# Designing a nanobody against TnpV

The target is the TnpV protein from Kribbella, possibly a single domain of it.

Target sequence: MNRYATTAMAYFRDYLPTRYAELDDPAEYFRDLGEQIQDRVVDLAPQLAGPDRPGEGFLAKTGRLNAARAQAEELVLSELLYSQKPEHEEQDLDPEAAAYYGDVNRTIQELHDAMKHALDDPEPIGRSSERE

Starting nanobody, numbered sequentially along the chain: DVQLVESGGGVVQPGGSLRLSCVASGYIESIISMGWYRQAPGKEREKVAHINSRGRVTYADSAKGRFTISRDESKNTVYLQMNSLRPEDTAAYYCRAISIGRPSAYWGQGTLVTVSS

All structures and mutation effects described here come from computational prediction rather than measurement.

## 1. N52Q

Binder Asn52, in CDR2, lies against the target's Asp32 and hydrogen-bonds to it and to Glu35. What happens when glutamine takes its place?

Prediction: The candidate is a poorer predicted binder than the starting design, which remains the baseline. No reliable model of the complex emerges. Glutamine keeps the amide but adds a methylene, which may carry the group past its acidic partners.

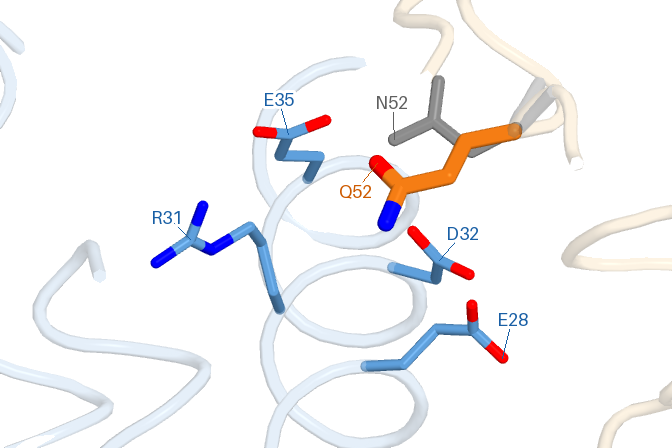
N52Q laid onto the baseline pose near target Glu28, Arg31, Asp32 and Glu35, with the old side chain gray, the new one orange and target residues blue. In every panel, a dashed line is a polar contact in that particular model; the text counts only contacts that most of the models share.

## 2. R54K

In CDR2, binder Arg54 rests on target Glu35 and Asp39 and forms a salt bridge with Asp39. How does lysine compare?

Prediction: It scores below the baseline and is dropped. The binding arrangement becomes uncertain even though the charge is conserved, so a positive charge alone does not appear to satisfy this position.

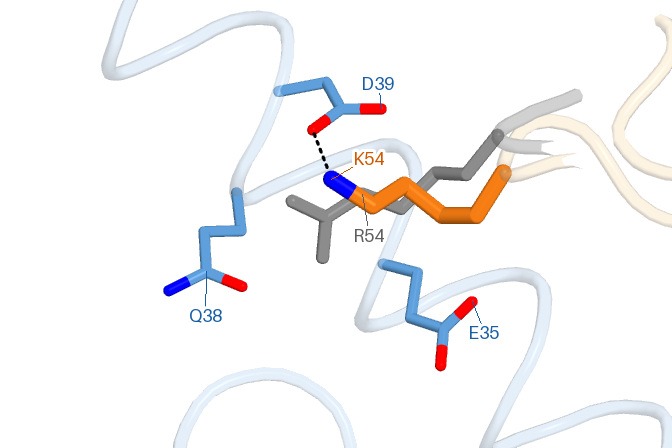
R54K with target Glu35, Gln38 and Asp39.

## 3. G101F

Gly101, in the binder's CDR3, has no consistent contact with the target. What does a phenylalanine do here?

Prediction: The result is a predicted gain, and G101F enters the baseline. The new residue lies against Gln84, in a target loop. Its ring probably buries surface that glycine, having no side chain, could not reach.

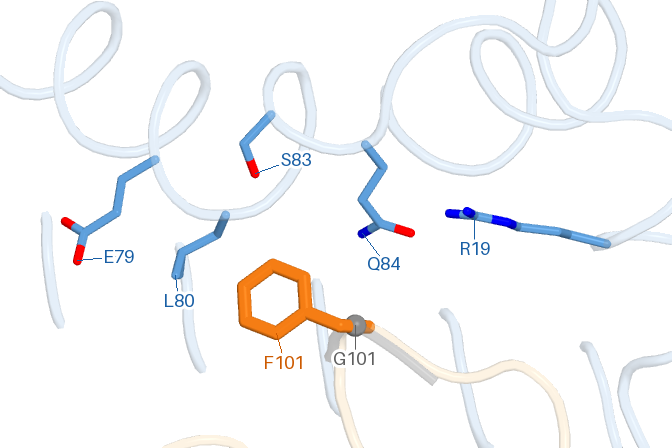
G101F with target Arg19, Glu79, Leu80, Ser83 and Gln84.

## 4. I32E/N52S

Binder Ile32, in CDR1, nestles among target Tyr29, Asp32, Leu33 and Gln36, while binder Asn52 hydrogen-bonds to target Asp32 and Glu35. What follows when they become glutamate and serine?

Prediction: The predicted effect is strongly negative, with no dependable pose, and neither mutation is kept. Glutamate would bring negative charge to a partly hydrophobic patch beside an aspartate, and serine may be too short for asparagine's hydrogen bonds. Their separate effects cannot be told apart.

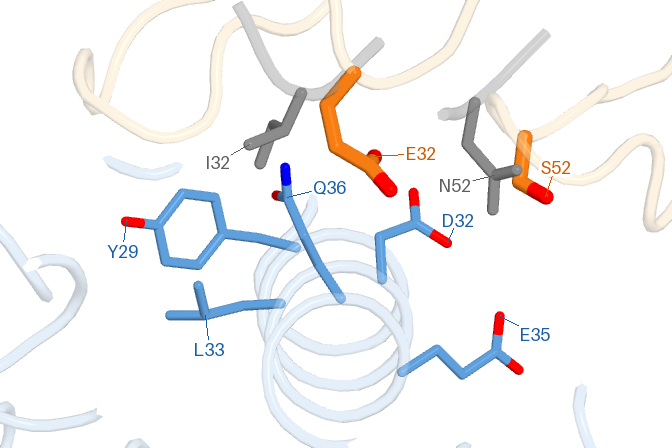
I32E/N52S with target Tyr29, Asp32, Leu33, Glu35 and Gln36.

## 5. I100F

The binder's CDR3 residue Ile100 touches target Leu33 and Leu80, with backbone hydrogen bonds to Tyr29 and Gln84. How does an aromatic ring fare here?

Prediction: The candidate scores about level with the baseline, so Ile100 stays. Phe100 contacts target Glu79 and Leu80 and keeps the Gln84 bond, but gives up Tyr29 and Leu33. Elsewhere, binder Glu29 gains a backbone hydrogen bond to target Arg40, and binder Arg54 a hydrogen bond to target Gln38. Gains and losses seem to cancel.

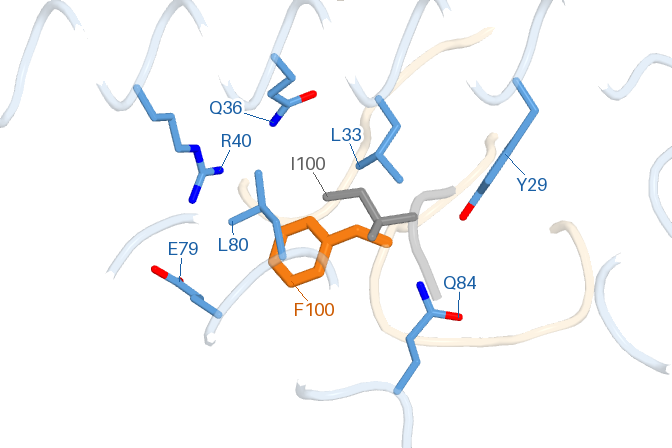
I100F with target Tyr29, Leu33, Glu79, Leu80 and Gln84.

## 6. I32R

Binder Ile32 sits against the target helix at Tyr29, Asp32, Leu33 and Gln36. What is the effect of arginine?

Prediction: This is a much poorer predicted binder, with no trustworthy placement on the target, and the baseline stands. Although arginine could in principle pair with target Asp32, a long, charged side chain is probably ill suited to the nonpolar surface of Tyr29 and Leu33.

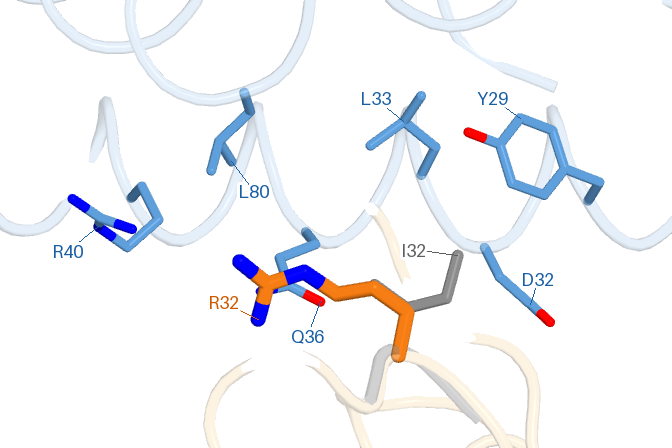
I32R laid onto the baseline pose near target Tyr29, Asp32, Leu33 and Gln36.

## 7. N52Y/R54S

Binder Asn52 hydrogen-bonds to target Asp32 and Glu35, and binder Arg54 now forms salt bridges with target Glu35 and Asp39. How do tyrosine at 52 and serine at 54 perform together?

Prediction: The pair brings a large predicted loss and is discarded. The complex cannot be modelled reliably. Tyrosine may crowd the space that asparagine occupies, and serine offers little surface to the helix, but either or both could be responsible.

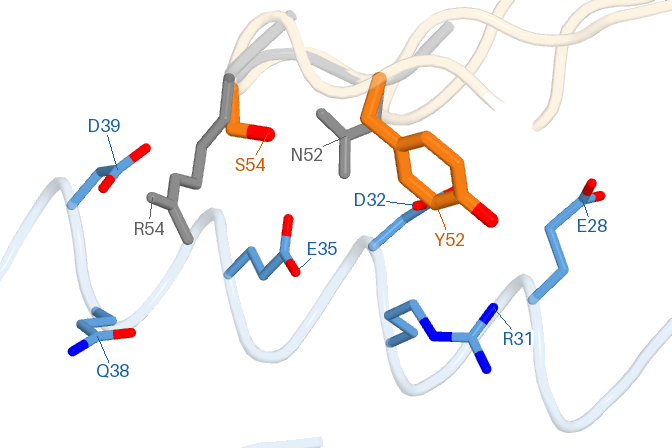
N52Y/R54S laid onto the baseline pose near target Asp32, Glu35 and Asp39.

## 8. I100V

Binder Ile100 meets target Leu33 and Leu80 and makes backbone hydrogen bonds with Tyr29 and Gln84. What does shortening it to valine do?

Prediction: The predicted effect is roughly neutral, and the baseline is unchanged. Val100 keeps target Leu33 and Tyr29, loses Leu80 and Gln84, and adds a backbone hydrogen bond to Arg19. Target Asp24 trades its salt bridge with binder Arg96 for a hydrogen bond to the backbone of binder Ala105. Position 100 appears to accept hydrophobic residues of different sizes, perhaps because the loop can adjust.

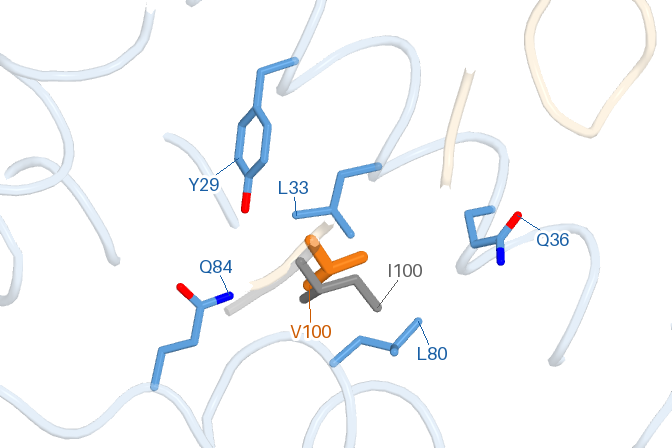
I100V with target Tyr29, Leu33, Gln36, Leu80 and Gln84.

## 9. P103F

Pro103, in the binder's CDR3, leans on target Arg19 and Glu22. What happens if it becomes phenylalanine?

Prediction: The candidate scores far below the baseline, so proline stays. No well-defined pose is found. Proline restricts the backbone and may hold CDR3 in a useful shape, or the larger ring may simply not fit against this helix.

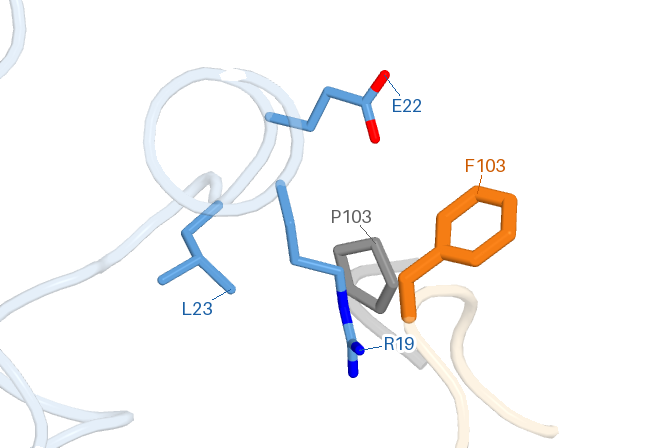
P103F with target Arg19, Glu22 and Leu23.

## 10. R54V

Binder Arg54 lies along target Glu35 and Asp39, forming salt bridges with both. How does valine compare?

Prediction: The candidate is a much better predicted binder, and R54V joins G101F in the baseline. Val54 still touches both acidic residues, without the salt bridges. Exposed ion pairs often contribute little, because water competes for the charges and long side chains lose freedom on binding. Given the loss with lysine, a compact nonpolar group may suit this spot best, though the contacts alone do not explain so large a gain.

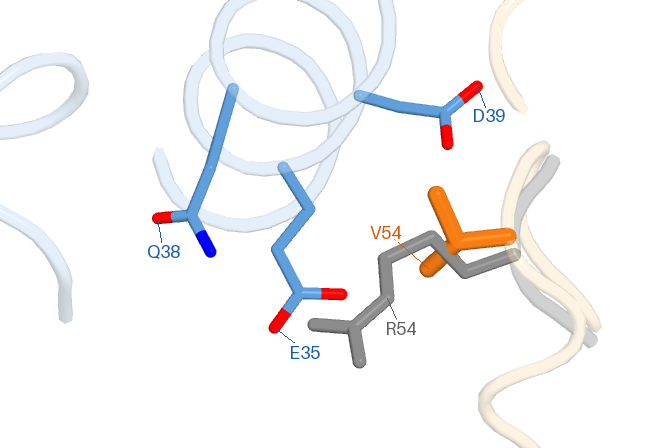
R54V with target Glu35, Gln38 and Asp39.

## 11. R96N

At the base of CDR3, binder Arg96 forms salt bridges with target Asp24, in a loop, and Glu28, in a helix. What does asparagine do in its place?

Prediction: A large predicted loss follows, leaving the pose unresolved, and Arg96 is retained. Asparagine is short and neutral, so it probably can neither reach these acids nor balance their charge. Unlike position 54, this site seems to depend on what arginine provides.

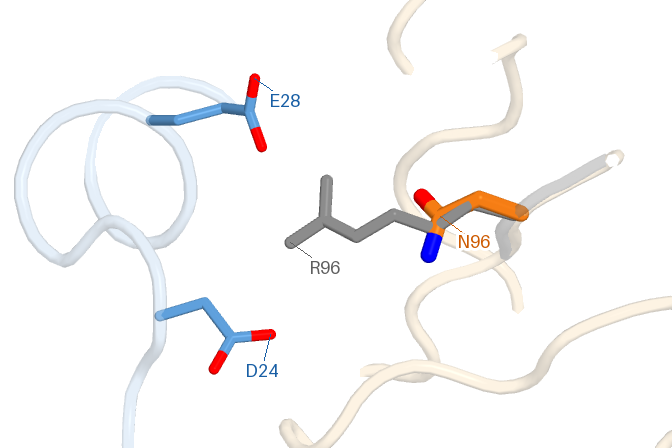
R96N laid onto the baseline pose near target Asp24 and Glu28.

## 12. I31N

Binder Ile31, in CDR1, only grazes target Gln36. What is the effect of changing it to asparagine?

Prediction: The candidate is a far poorer predicted binder and is set aside. Its position on the target is uncertain. So light a contact does not account for the result; Ile31 may instead help shape CDR1 and position its neighbor, Ile32.

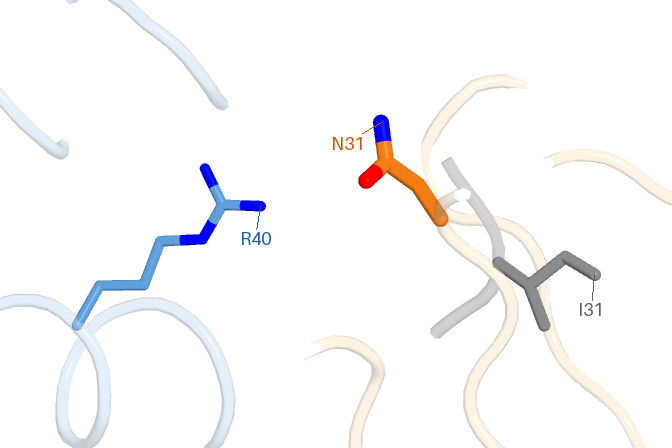
I31N with target Arg40.

## 13. R56L

The binder's CDR2 residue Arg56 rests on target Glu35 and forms a salt bridge with it, while lying near the like-charged target Arg31. How does leucine fare?

Prediction: It scores far below the baseline and is not carried forward. Leu56 just brushes target Glu35 and Arg127, and binder Ile98 picks up a contact with target Glu28. Any relief from charge repulsion seems to be outweighed by losing a polar partner for Glu35.

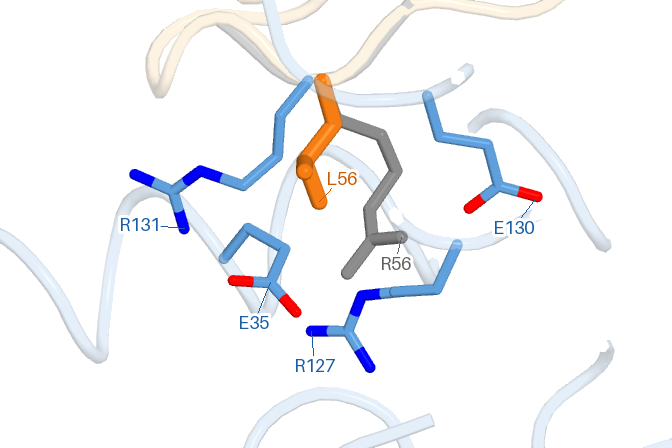
R56L with target Glu35, Arg127, Glu130 and Arg131, the baseline binder laid onto the new pose.

## 14. N52G/R96H

Binder Asn52 hydrogen-bonds to target Asp32 and Glu35, and binder Arg96 pairs with target Asp24 and Glu28. What results from glycine at 52 and histidine at 96?

Prediction: The predicted effect is sharply negative, no credible complex forms, and the baseline holds. Glycine removes the amide, while histidine is shorter than arginine and mostly uncharged at neutral pH. Both positions have suffered from single mutations, so either change could account for the loss.

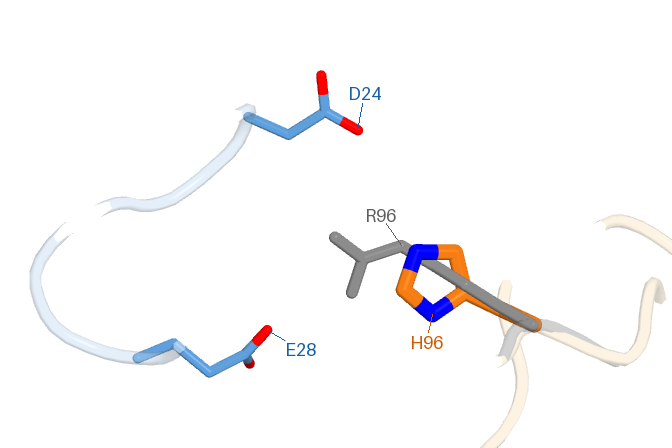
R96H laid onto the baseline pose near target Asp24 and Glu28.

## 15. R56H

Binder Arg56 pairs with target Glu35 and sits close to target Arg31. What happens with histidine here?

Prediction: There is essentially no predicted change, and Arg56 remains. His56 lies against Glu35 and hydrogen-bonds to it, without the like-charge encounter with Arg31. Set beside the leucine result, this suggests that the position needs a polar link to Glu35, which need not be a salt bridge.

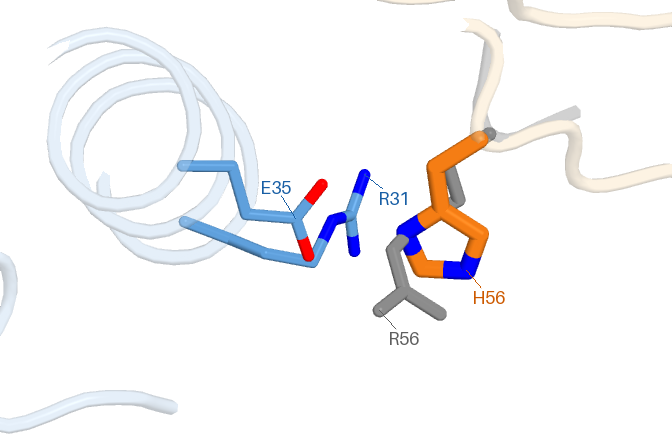
R56H with target Arg31 and Glu35.

## 16. I32L

Binder Ile32 contacts target Tyr29, Asp32, Leu33 and Gln36. How does its isomer leucine compare?

Prediction: Leucine scores above the baseline, and I32L is adopted. It touches the same target residues. Binder Ser53 now meets target Gln36 and binder Ile100 gains a backbone hydrogen bond to target Gln84, while binder Ser33 no longer rests against target Asp32. Moving the branch point while staying hydrophobic may let the loops settle more closely onto the target.

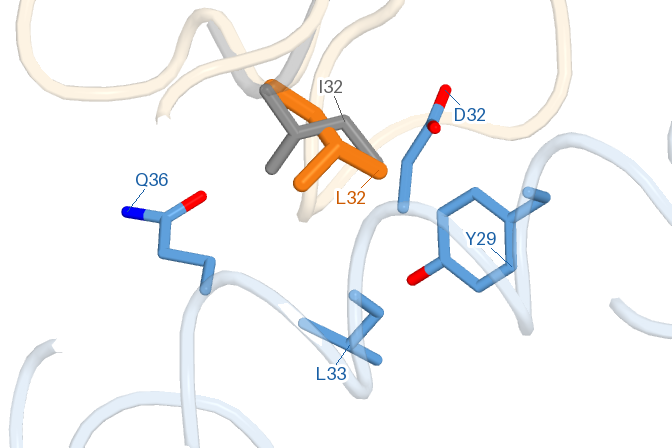
I32L with target Tyr29, Asp32, Leu33 and Gln36, the baseline binder laid onto the new pose.

## 17. S53Y/S104P

Binder Ser53, in CDR2, touches target Gln36, whereas binder Ser104, in CDR3, has no lasting target contact. What do tyrosine at 53 and proline at 104 do together?

Prediction: They give a predicted gain, and both are kept. Tyr53 spreads across target Gln36, Asp39 and Arg40, and Pro104 lightly touches target Arg19. That arginine also gains a hydrogen bond to the backbone of binder Ile100 and a contact with binder Arg102, despite their like charges. Tyrosine may add buried surface and proline may stiffen CDR3, but neither is tested alone.

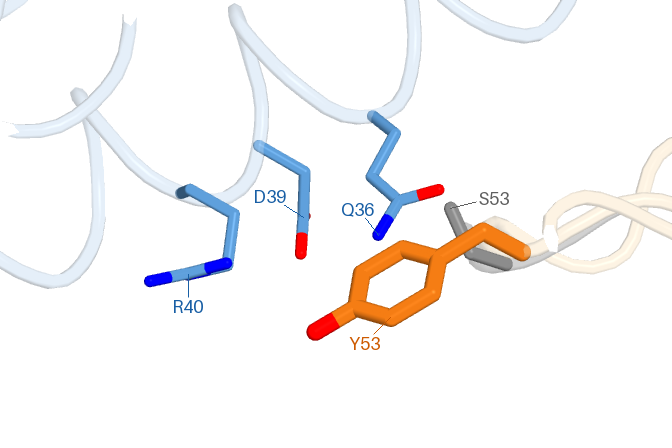
S53Y with target Gln36, Asp39 and Arg40.

## The final design and what TnpV wants

The best design carries I32L/S53Y/R54V/G101F/S104P. It is a far better predicted binder than the starting nanobody, and its interface is modelled with confidence.

Final sequence: DVQLVESGGGVVQPGGSLRLSCVASGYIESILSMGWYRQAPGKEREKVAHINYVGRVTYADSAKGRFTISRDESKNTVYLQMNSLRPEDTAAYYCRAISIFRPPAYWGQGTLVTVSS

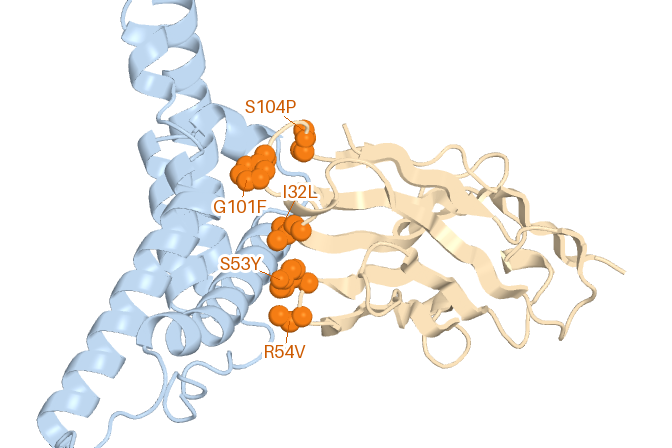
The whole final complex, with the target pale blue, the binder pale orange and side chains that differ from the start as orange spheres.

Along the target's acidic stretch from Asp24 to Asp39, the predictions favor well-placed polar partners: binder Asn52 for Asp32 and Glu35, a hydrogen-bond donor such as arginine or histidine at 56 for Glu35, and Arg96 for Asp24. Binder Lys47 and His50 also engage target Glu28 and Asp32, though neither is varied.

Between these polar contacts, the predictions favor shape and nonpolar surface: leucine at binder position 32 against target Tyr29 and Leu33, compact valine at 54, and phenylalanine at 101 against target Leu80 and Gln84. Position 100 accepts isoleucine, valine or phenylalanine about equally. Tyr53 and Pro104 are supported only as a pair.

The predictions argue against charge at binder position 32, a longer or otherwise altered residue at 52, leucine at 56, shorter neutral residues at 96, and exchanging Ile31 for asparagine or Pro103 for phenylalanine. They also caution against answering every target acid with a positive charge, since valine is favored over both arginine and lysine at position 54.